The target was a phage head morphogenesis domain-containing protein from Mycobacteriaceae.

Target sequence: MTVLIREYQAATEHLAVATRNHALGLWTAHTDGDLAEEIAGDLIAQSINVGIAKAVTLADQWLSRQIEHATRQPTPTIGITPKDHFPRLRKAMSSIFRRHREQPDAETNKPEMQIGRTAHSEPLEAAQQATTEAMQKHPLIQGWVREFDADPCQLCTWWARDGRIWPADHPMPTHKGCNCSQRIVVAEHIKETSYTRRLHRAQAPNGTRPPREGEQ

Starting minibinder sequence: MDISKFGFDEDDREIAQALYEIYEQEIEDEDDYFAQGGSMGETFEDNMELFRDMAKDLLDVDEEDDPVLYRRLMAFVKEATEYFRKLLERLQ

Co-folded model of the target and the binder:
Amino acid sequence: MTVLIREYQAATEHLAVATRNHALGLWTAHTDGDLAEEIAGDLIAQSINVGIAKAVTLADQWLSRQIEHATRQPTPTIGITPKDHFPRLRKAMSSIFRRHREQPDAETNKPEMQIGRTAHSEPLEAAQQATTEAMQKHPLIQGWVREFDADPCQLCTWWARDGRIWPADHPMPTHKGCNCSQRIVVAEHIKETSYTRRLHRAQAPNGTRPPREGEQ
Amino acid sequence: MDISKFGFDEDDREIAQALYEIYEQEIEDEDDYFAQGGSMGETFEDNMELFRDMAKDLLDVDEEDDPVLYRRLMAFVKEATEYFRKLLERLQ
């Protein structure tokens, strides 16, 4: 299991770095005068969208490998379909480029950092979300445990809750740049969280959702 | 924002402070992205809903089990959300 988890985390980190480097290369081409702003923004957004799709595929394959390891039986992937994030990413890139052009002296003008961080974090978040989606579609998975990446932050360490087994339909808490992953649990007593209690109440047979607390 | 006023114990305060600081930094670094739908959500409101859910998960608080801690956390989330909204408005 440890080798399998490290291979997966290495693959997602490699993808995140490659996506970041490609996006920053396109930014540099723009600042060198080789690409018009709109074209560079569209190419960066599409590069990140492709990175997201690749990350979803990696996550779906890795979950299948975990189940095969735990059950010792061949397990096909769930087949999670990547969503098209191009419109959202194009809008985000347009904002970054506009700030750079119109407000070059602003403290918030940080195009290389913003582009690089988005390009690196989006594939990682997509992989984590796809893992959560795929786990909820597999009947054998009862829960998961947080597996740290190579350099976990203090929040990730606290979210591990000393190796707590989380319910399968509880998403893993993350932050931007996090490459922690979920190791499946196939048979155990799993303590419900306040989140999953709320979620299950909203999915009750009458379909009535509980009132949102403190909507302000 | 000074979070000492919410009455968290030392461990809970340290956790709440770290979560608050990460969100503050993300707003300062990606203010346009946050306003227009970032990687964590579609809008500022979506991101604040995530902040609230993550804080609840981080402290493992449920109103039925610990109503005092729950009320402290909700007060913190409410004031942090208003601070983040004002911060975003100043940066744009």

No binding measurements were used here; every structure and outcome was a computational prediction.

In the first trial, the Ile22Gln variant looked like a far better binder than the starting design in the predictions. Ile22, in helix 1 of the binder, had rested against target Leu155. Glutamine kept that contact and also reached target His175, so a longer side chain with a polar tip may have suited this junction of nonpolar and polar surface. Nearby, binder Leu19 came to lie on target Trp159, although binder Asp32 lost its salt bridge to target Arg99. The mutation was carried forward.

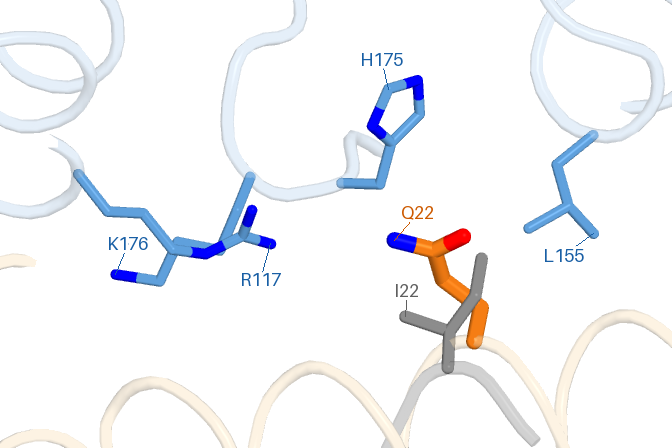
Ile22Gln, with the old side chain in gray, the new one in orange, and target Arg117, Leu155, His175 and Lys176 in blue. Throughout, dashed lines are the polar contacts of just the one model drawn; the text counts only contacts that most of the models share.

With Gly37Trp/Leu91Val in place, predicted binding was far weaker than for the best design so far. Binder Gly37, in a loop, had grazed target Arg88, and Leu91, in helix 4, had made a backbone hydrogen bond to target Arg99. The variant could not be placed reliably on the target, leaving no new contacts to interpret. Tryptophan may have crowded the loop, or valine weakened the helix, but the effects could not be separated. Neither mutation was kept.

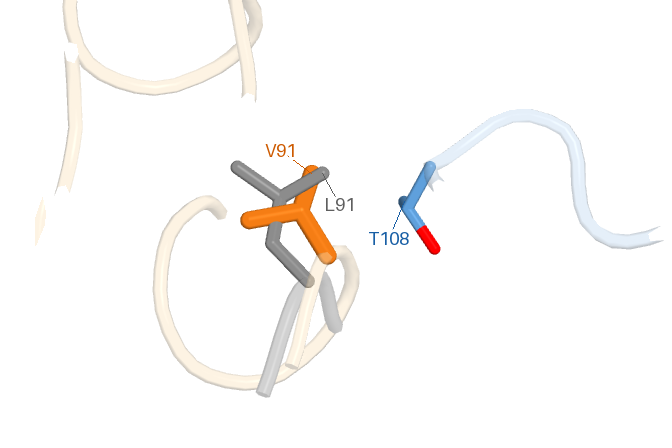
Leu91Val near target Thr108, with the variant superimposed on the earlier design's pose.

Leu58Gly was predicted to underperform the best design so far by a wide margin. From binder helix 3, Leu58 had nestled against target Leu155, Trp158 and Trp159, whereas glycine retained only the backbone hydrogen bond to target Arg161. The binder shifted, and its Glu14, Leu19 and Gln22 lost their respective contacts with target Trp158, Trp159 and His175. The leucine probably anchored the binder on this hydrophobic patch, and it was retained.

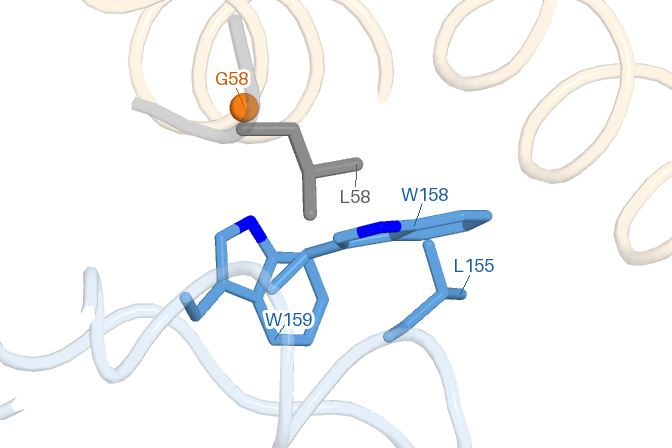
Leu58Gly with target Leu155, Trp158 and Trp159.

In this binder, Glu26Asp made little difference to predicted binding. Glu26, in helix 1, had lain against target His175 and Lys176 and hydrogen-bonded to the lysine's backbone. The shorter aspartate still touched Lys176, but exchanged the other interactions for a salt bridge with target Arg117. Either acid appeared able to find a partner on this basic surface, and the best design so far stayed as it was.

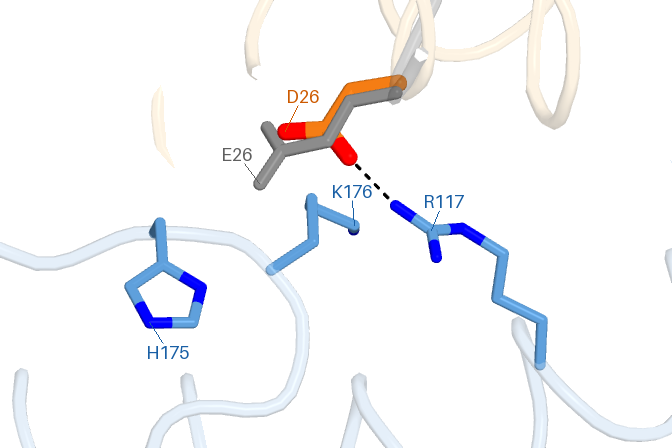
Glu26Asp with target Arg117, His175 and Lys176.

When Glu30Asp was modeled, the complex was about as stable as that of the best design so far. The binder's loop glutamate had formed salt bridges with target Arg117 and Lys176, whereas aspartate settled against target Gln114. Meanwhile, binder Asp32 regained its salt bridge to target Arg99, and binder Tyr33 moved its hydrogen bond from target Glu125 to Glu122. These adjustments may have offset the lost charge pairs. The mutation was not adopted from this trial.

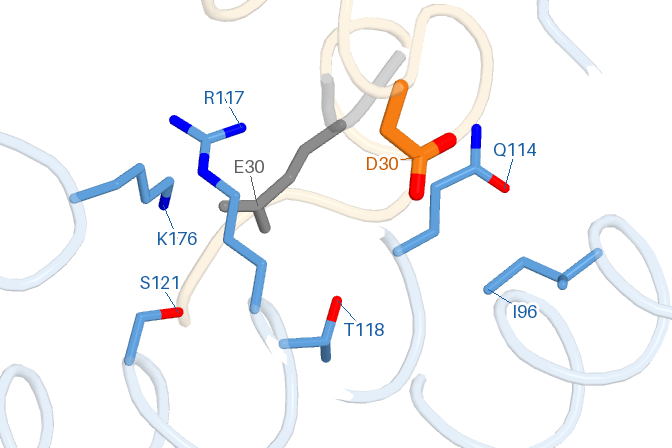
Glu30Asp among target residues including Gln114, Arg117 and Lys176.

Toward this target, the Leu19Ala variant was predicted to be a far worse binder than the best design so far. Leu19, in binder helix 1, had pressed against target Trp159, but alanine only brushed target Leu155. A methyl group was probably too small to cover the indole ring. As at binder position 58, removing nonpolar bulk from this patch was costly, and the leucine stayed.

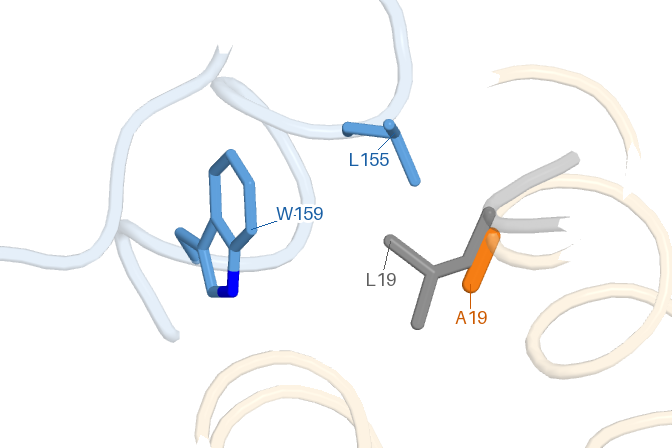
Leu19Ala with target Leu155 and Trp159.

The Glu30Asp/Asp31Pro variant looked, by computation, like a better binder than the best design so far. Binder Asp30 again exchanged the glutamate's salt bridges for contact with target Gln114. At the start of binder helix 2, Asp31 had formed a salt bridge with target Arg99 and a hydrogen bond with target Gln114; proline instead leaned on target Thr108. The adjustments of binder Asp32 and Tyr33 recurred, and Tyr33 also met target Thr118. Because Glu30Asp alone had been neutral, the gain appeared to require the proline, either by itself or together with Asp30. Proline often fits the first turn of a helix and may have steadied this segment. Both mutations were carried forward.

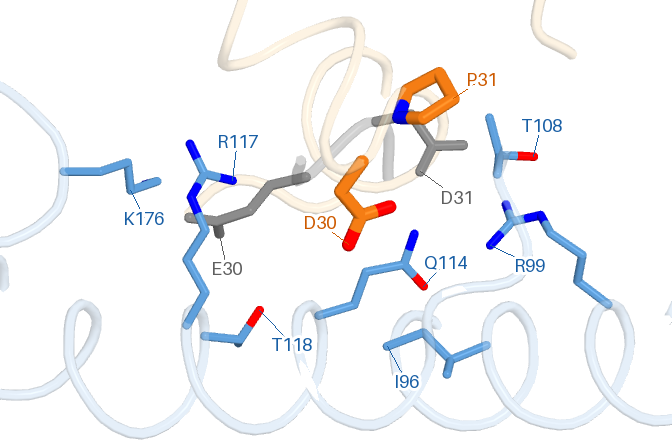
Glu30Asp/Asp31Pro among target residues including Arg99, Thr108, Gln114, Arg117 and Lys176.

With Met54Tyr in place, computed binding was stronger than for the best design so far. Met54, in binder helix 3, had touched target Trp159, Pro173 and Thr174. Tyrosine stayed against Trp159 and Pro173 and preserved the backbone hydrogen bond to Trp159. It gained no new partner, so the contacts alone did not explain the improvement, although a rigid aromatic ring may have fitted the tryptophan and proline rings better than flexible methionine. The mutation was kept.

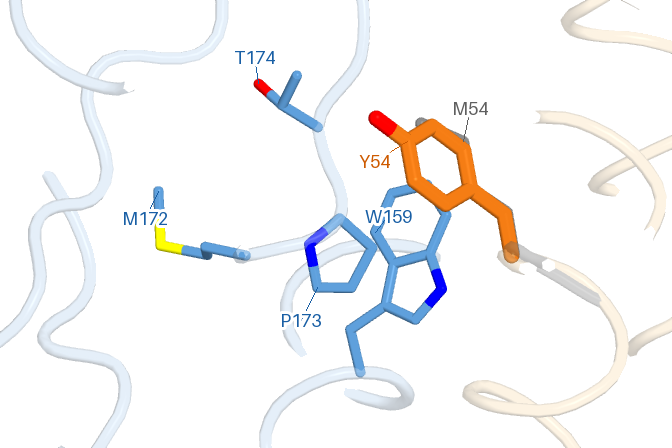
Met54Tyr with target Trp159, Met172, Pro173 and Thr174.

The Asp62Tyr variant roughly matched the best design so far in predicted binding. In the loop after binder helix 3, Asp62 had touched target Ser194 and formed a salt bridge with target Arg197. Tyrosine gave up the charge pair and lay along target Thr193 and Ser194. Its broader surface may have compensated for that loss, and the mutation was set aside.

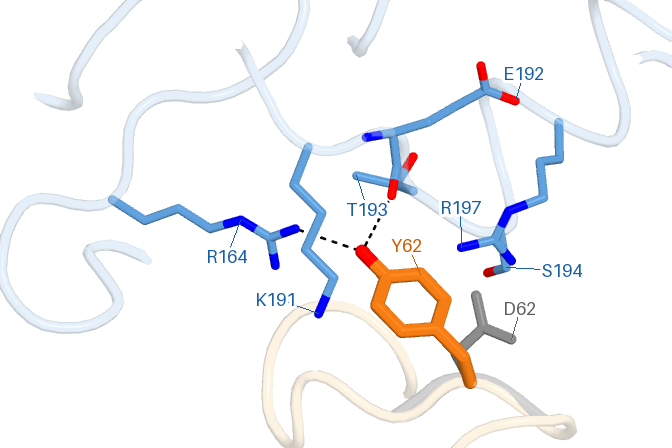
Asp62Tyr among target residues including Thr193, Ser194 and Arg197.

In this binder, Leu58Ile left modeled binding essentially unaltered. Isoleucine maintained the contacts with target Trp158 and Trp159 and the backbone hydrogen bond to target Arg161. It no longer reached target Leu155, and binder Leu19 slipped off target Trp159. Set beside the glycine variant, this suggested that hydrophobic bulk at position 58 mattered more than its exact branching. Leucine remained in the design.

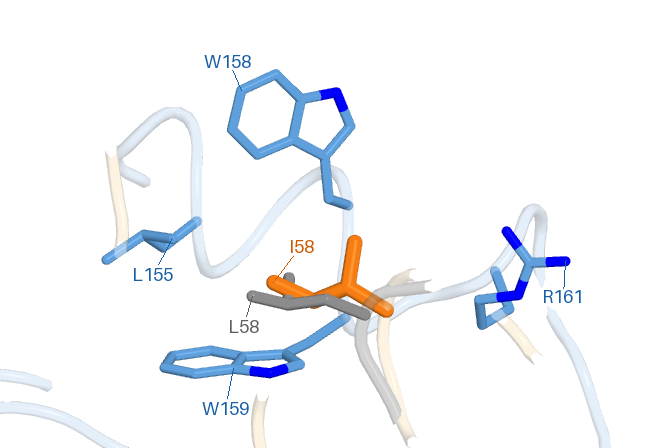
Leu58Ile with target Leu155, Trp158, Trp159 and Arg161.

When Arg52Asp was modeled, the stability of the complex was largely unaffected. Arg52, in binder helix 3, had sat near the similarly charged target Arg198. Aspartate removed that potential repulsion but found no lasting partner, and binder Glu26 lost its hydrogen bond to the backbone of target Lys176. The neighboring positive charges had perhaps cost little, since water screens exposed side chains. The mutation was not kept.

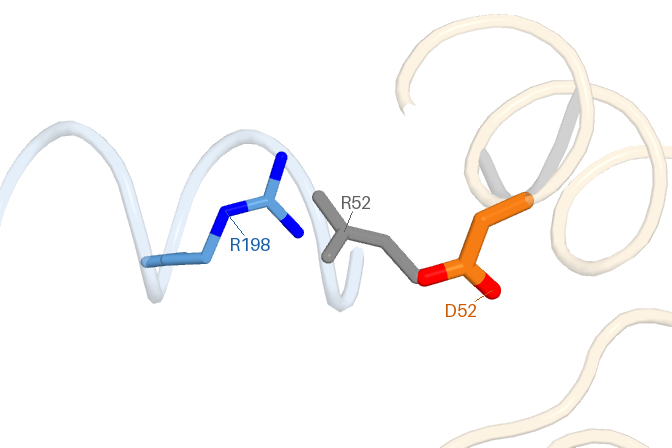
Arg52Asp with target Arg198.

Against this target, the Asp29Glu/Asp57Gly variant was computed to be a far worse binder than the best design so far. At the end of binder helix 1, Glu29 reproduced the aspartate's contacts with target Met113, Gln114 and Arg117. In helix 3, Asp57 had fitted against target Trp166, His170 and Pro173 and hydrogen-bonded to the histidine, whereas glycine offered only a backbone hydrogen bond to target Arg161. Binder Leu19 and Tyr54 also lost interactions with target Trp159. The contacts, and glycine's tendency to loosen helices, made Asp57Gly the likelier cause, but neither mutation was tested alone. Both were discarded.

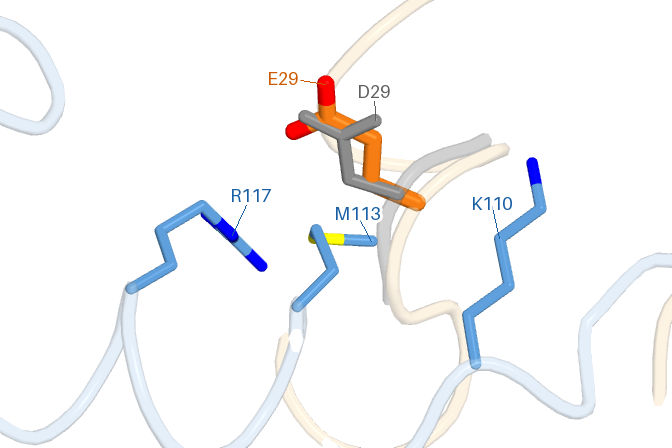
Asp29Glu with target Lys110, Met113 and Arg117.

The Glu64Arg variant looked neither better nor worse than the best design so far in the predictions. This binder loop residue lost its salt bridge to target Arg197 and instead lay against that arginine despite their like charges. A new salt bridge between binder Asp65 and target Lys191 may have made up the difference. Glutamate was retained.

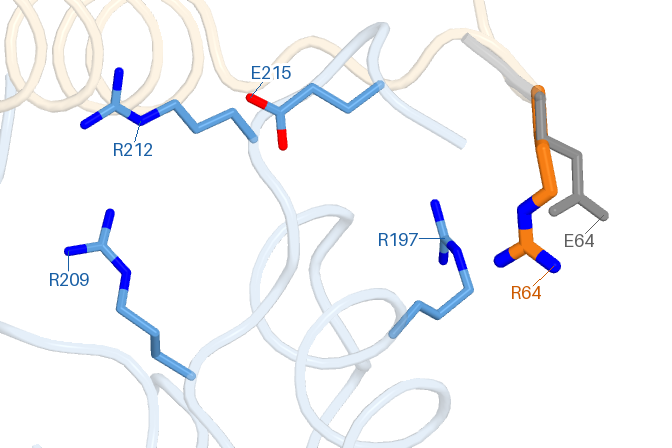
Glu64Arg with target Arg197, Arg209, Arg212 and Glu215.

With Tyr54Lys in place, binding was expected to be weaker than for the best design so far. From binder helix 3, lysine preserved the interactions with target Trp159 and added a hydrogen bond to the backbone of target Thr174, but it lost contact with target Pro173. Both methionine and tyrosine had touched that proline, suggesting that the site preferred an uncharged side chain able to cover it. Tyrosine stayed.

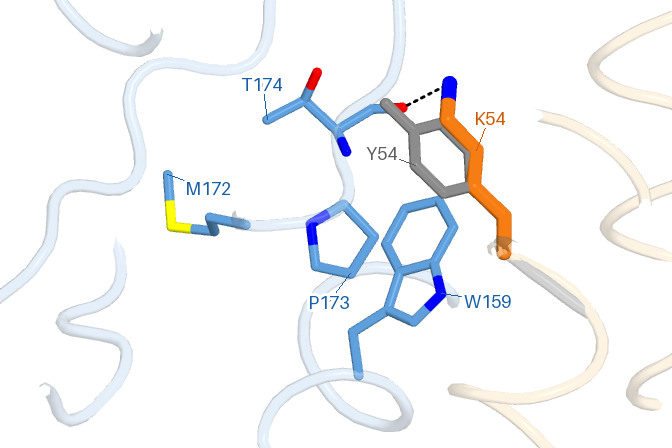
Tyr54Lys with target Trp159, Met172, Pro173 and Thr174.

Glu26Ala/Asp29Gln was predicted to underperform the best design so far. In binder helix 1, Ala26 lost the glutamate's hold on target Lys176. Gln29 remained against target Arg117 but could not form the salt bridge, and it no longer touched target Met113. Binder Asp30 paired with Arg117 instead, apparently without restoring what was lost. Removing negative charge opposite a basic surface was a plausible cause, though each mutation's share was unknown. Neither was carried forward.

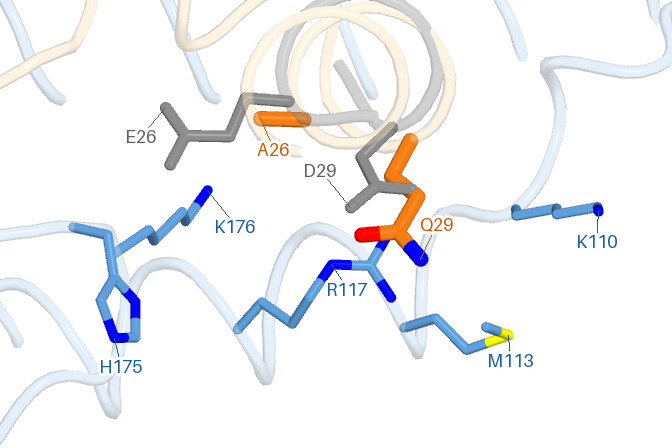
Glu26Ala/Asp29Gln with target Lys110, Met113, Arg117, His175 and Lys176.

In this binder, Glu28Tyr did not appreciably change predicted binding. Glu28, in helix 1, had only skimmed target Thr108 and Lys110, and tyrosine made similarly faint contact with target Glu107 and Thr108. The position probably lay too near the rim for a ring to be usefully buried, and the mutation was left out.

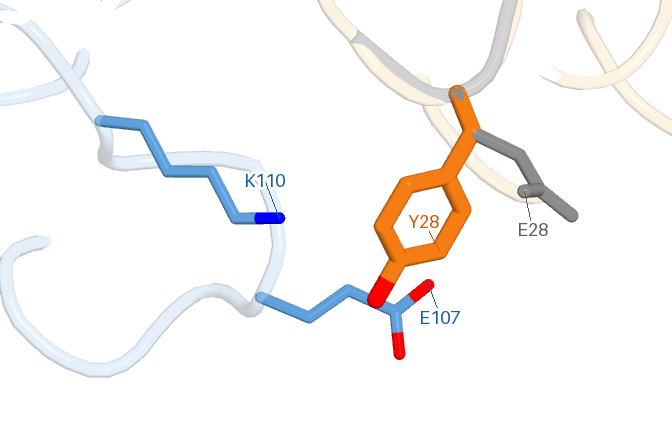
Glu28Tyr with target Glu107 and Lys110.

The best design overall carried Ile22Gln/Glu30Asp/Asp31Pro/Met54Tyr. It was predicted to bind far better than the starting design, and its interface was modeled with confidence.

Final sequence: MDISKFGFDEDDREIAQALYEQYEQEIEDDPDYFAQGGSMGETFEDNMELFRDYAKDLLDVDEEDDPVLYRRLMAFVKEATEYFRKLLERLQ

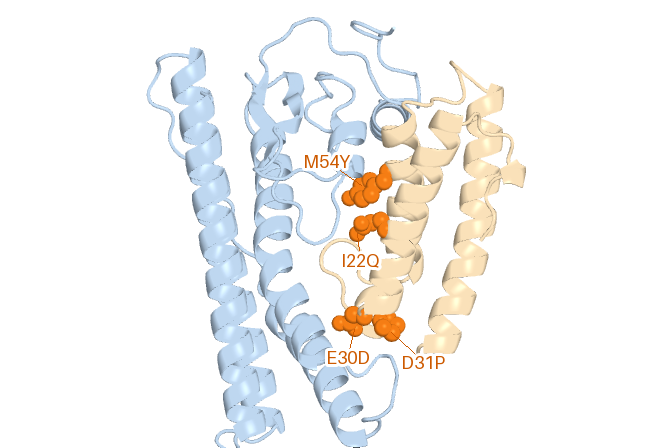
The final complex, with the target in pale blue, the binder in pale orange, and the side chains changed by Ile22Gln/Glu30Asp/Asp31Pro/Met54Tyr as orange spheres.

Taken together, the predictions favored a binder that covered the hydrophobic patch formed by target Leu155, Trp158 and Trp159. This called for substantial aliphatic side chains on the binder, with leucine at position 19 and leucine or isoleucine at 58. Around that patch, they preferred glutamine to isoleucine at binder position 22, within reach of target His175, and tyrosine to methionine or lysine at 54, against target Trp159 and Pro173. With less certainty, because the evidence came from paired mutations, they favored binder Asp57 beside target His170, acidic residues at binder positions 26 and 29 facing target Lys176 and Arg117, and Pro31 following Asp30 at the start of helix 2.

The mutations tried at binder positions 28, 52, 62 and 64 mattered little, even when they removed a salt bridge or a like-charge pairing. The changes to avoid, according to the predictions, were shrinking the binder's hydrophobic anchors at 19 and 58, placing lysine at 54, and neutralizing 26 and 29 together. Glycine at 57, tryptophan at 37 and valine at 91 also warranted caution, although each was tested only alongside another mutation.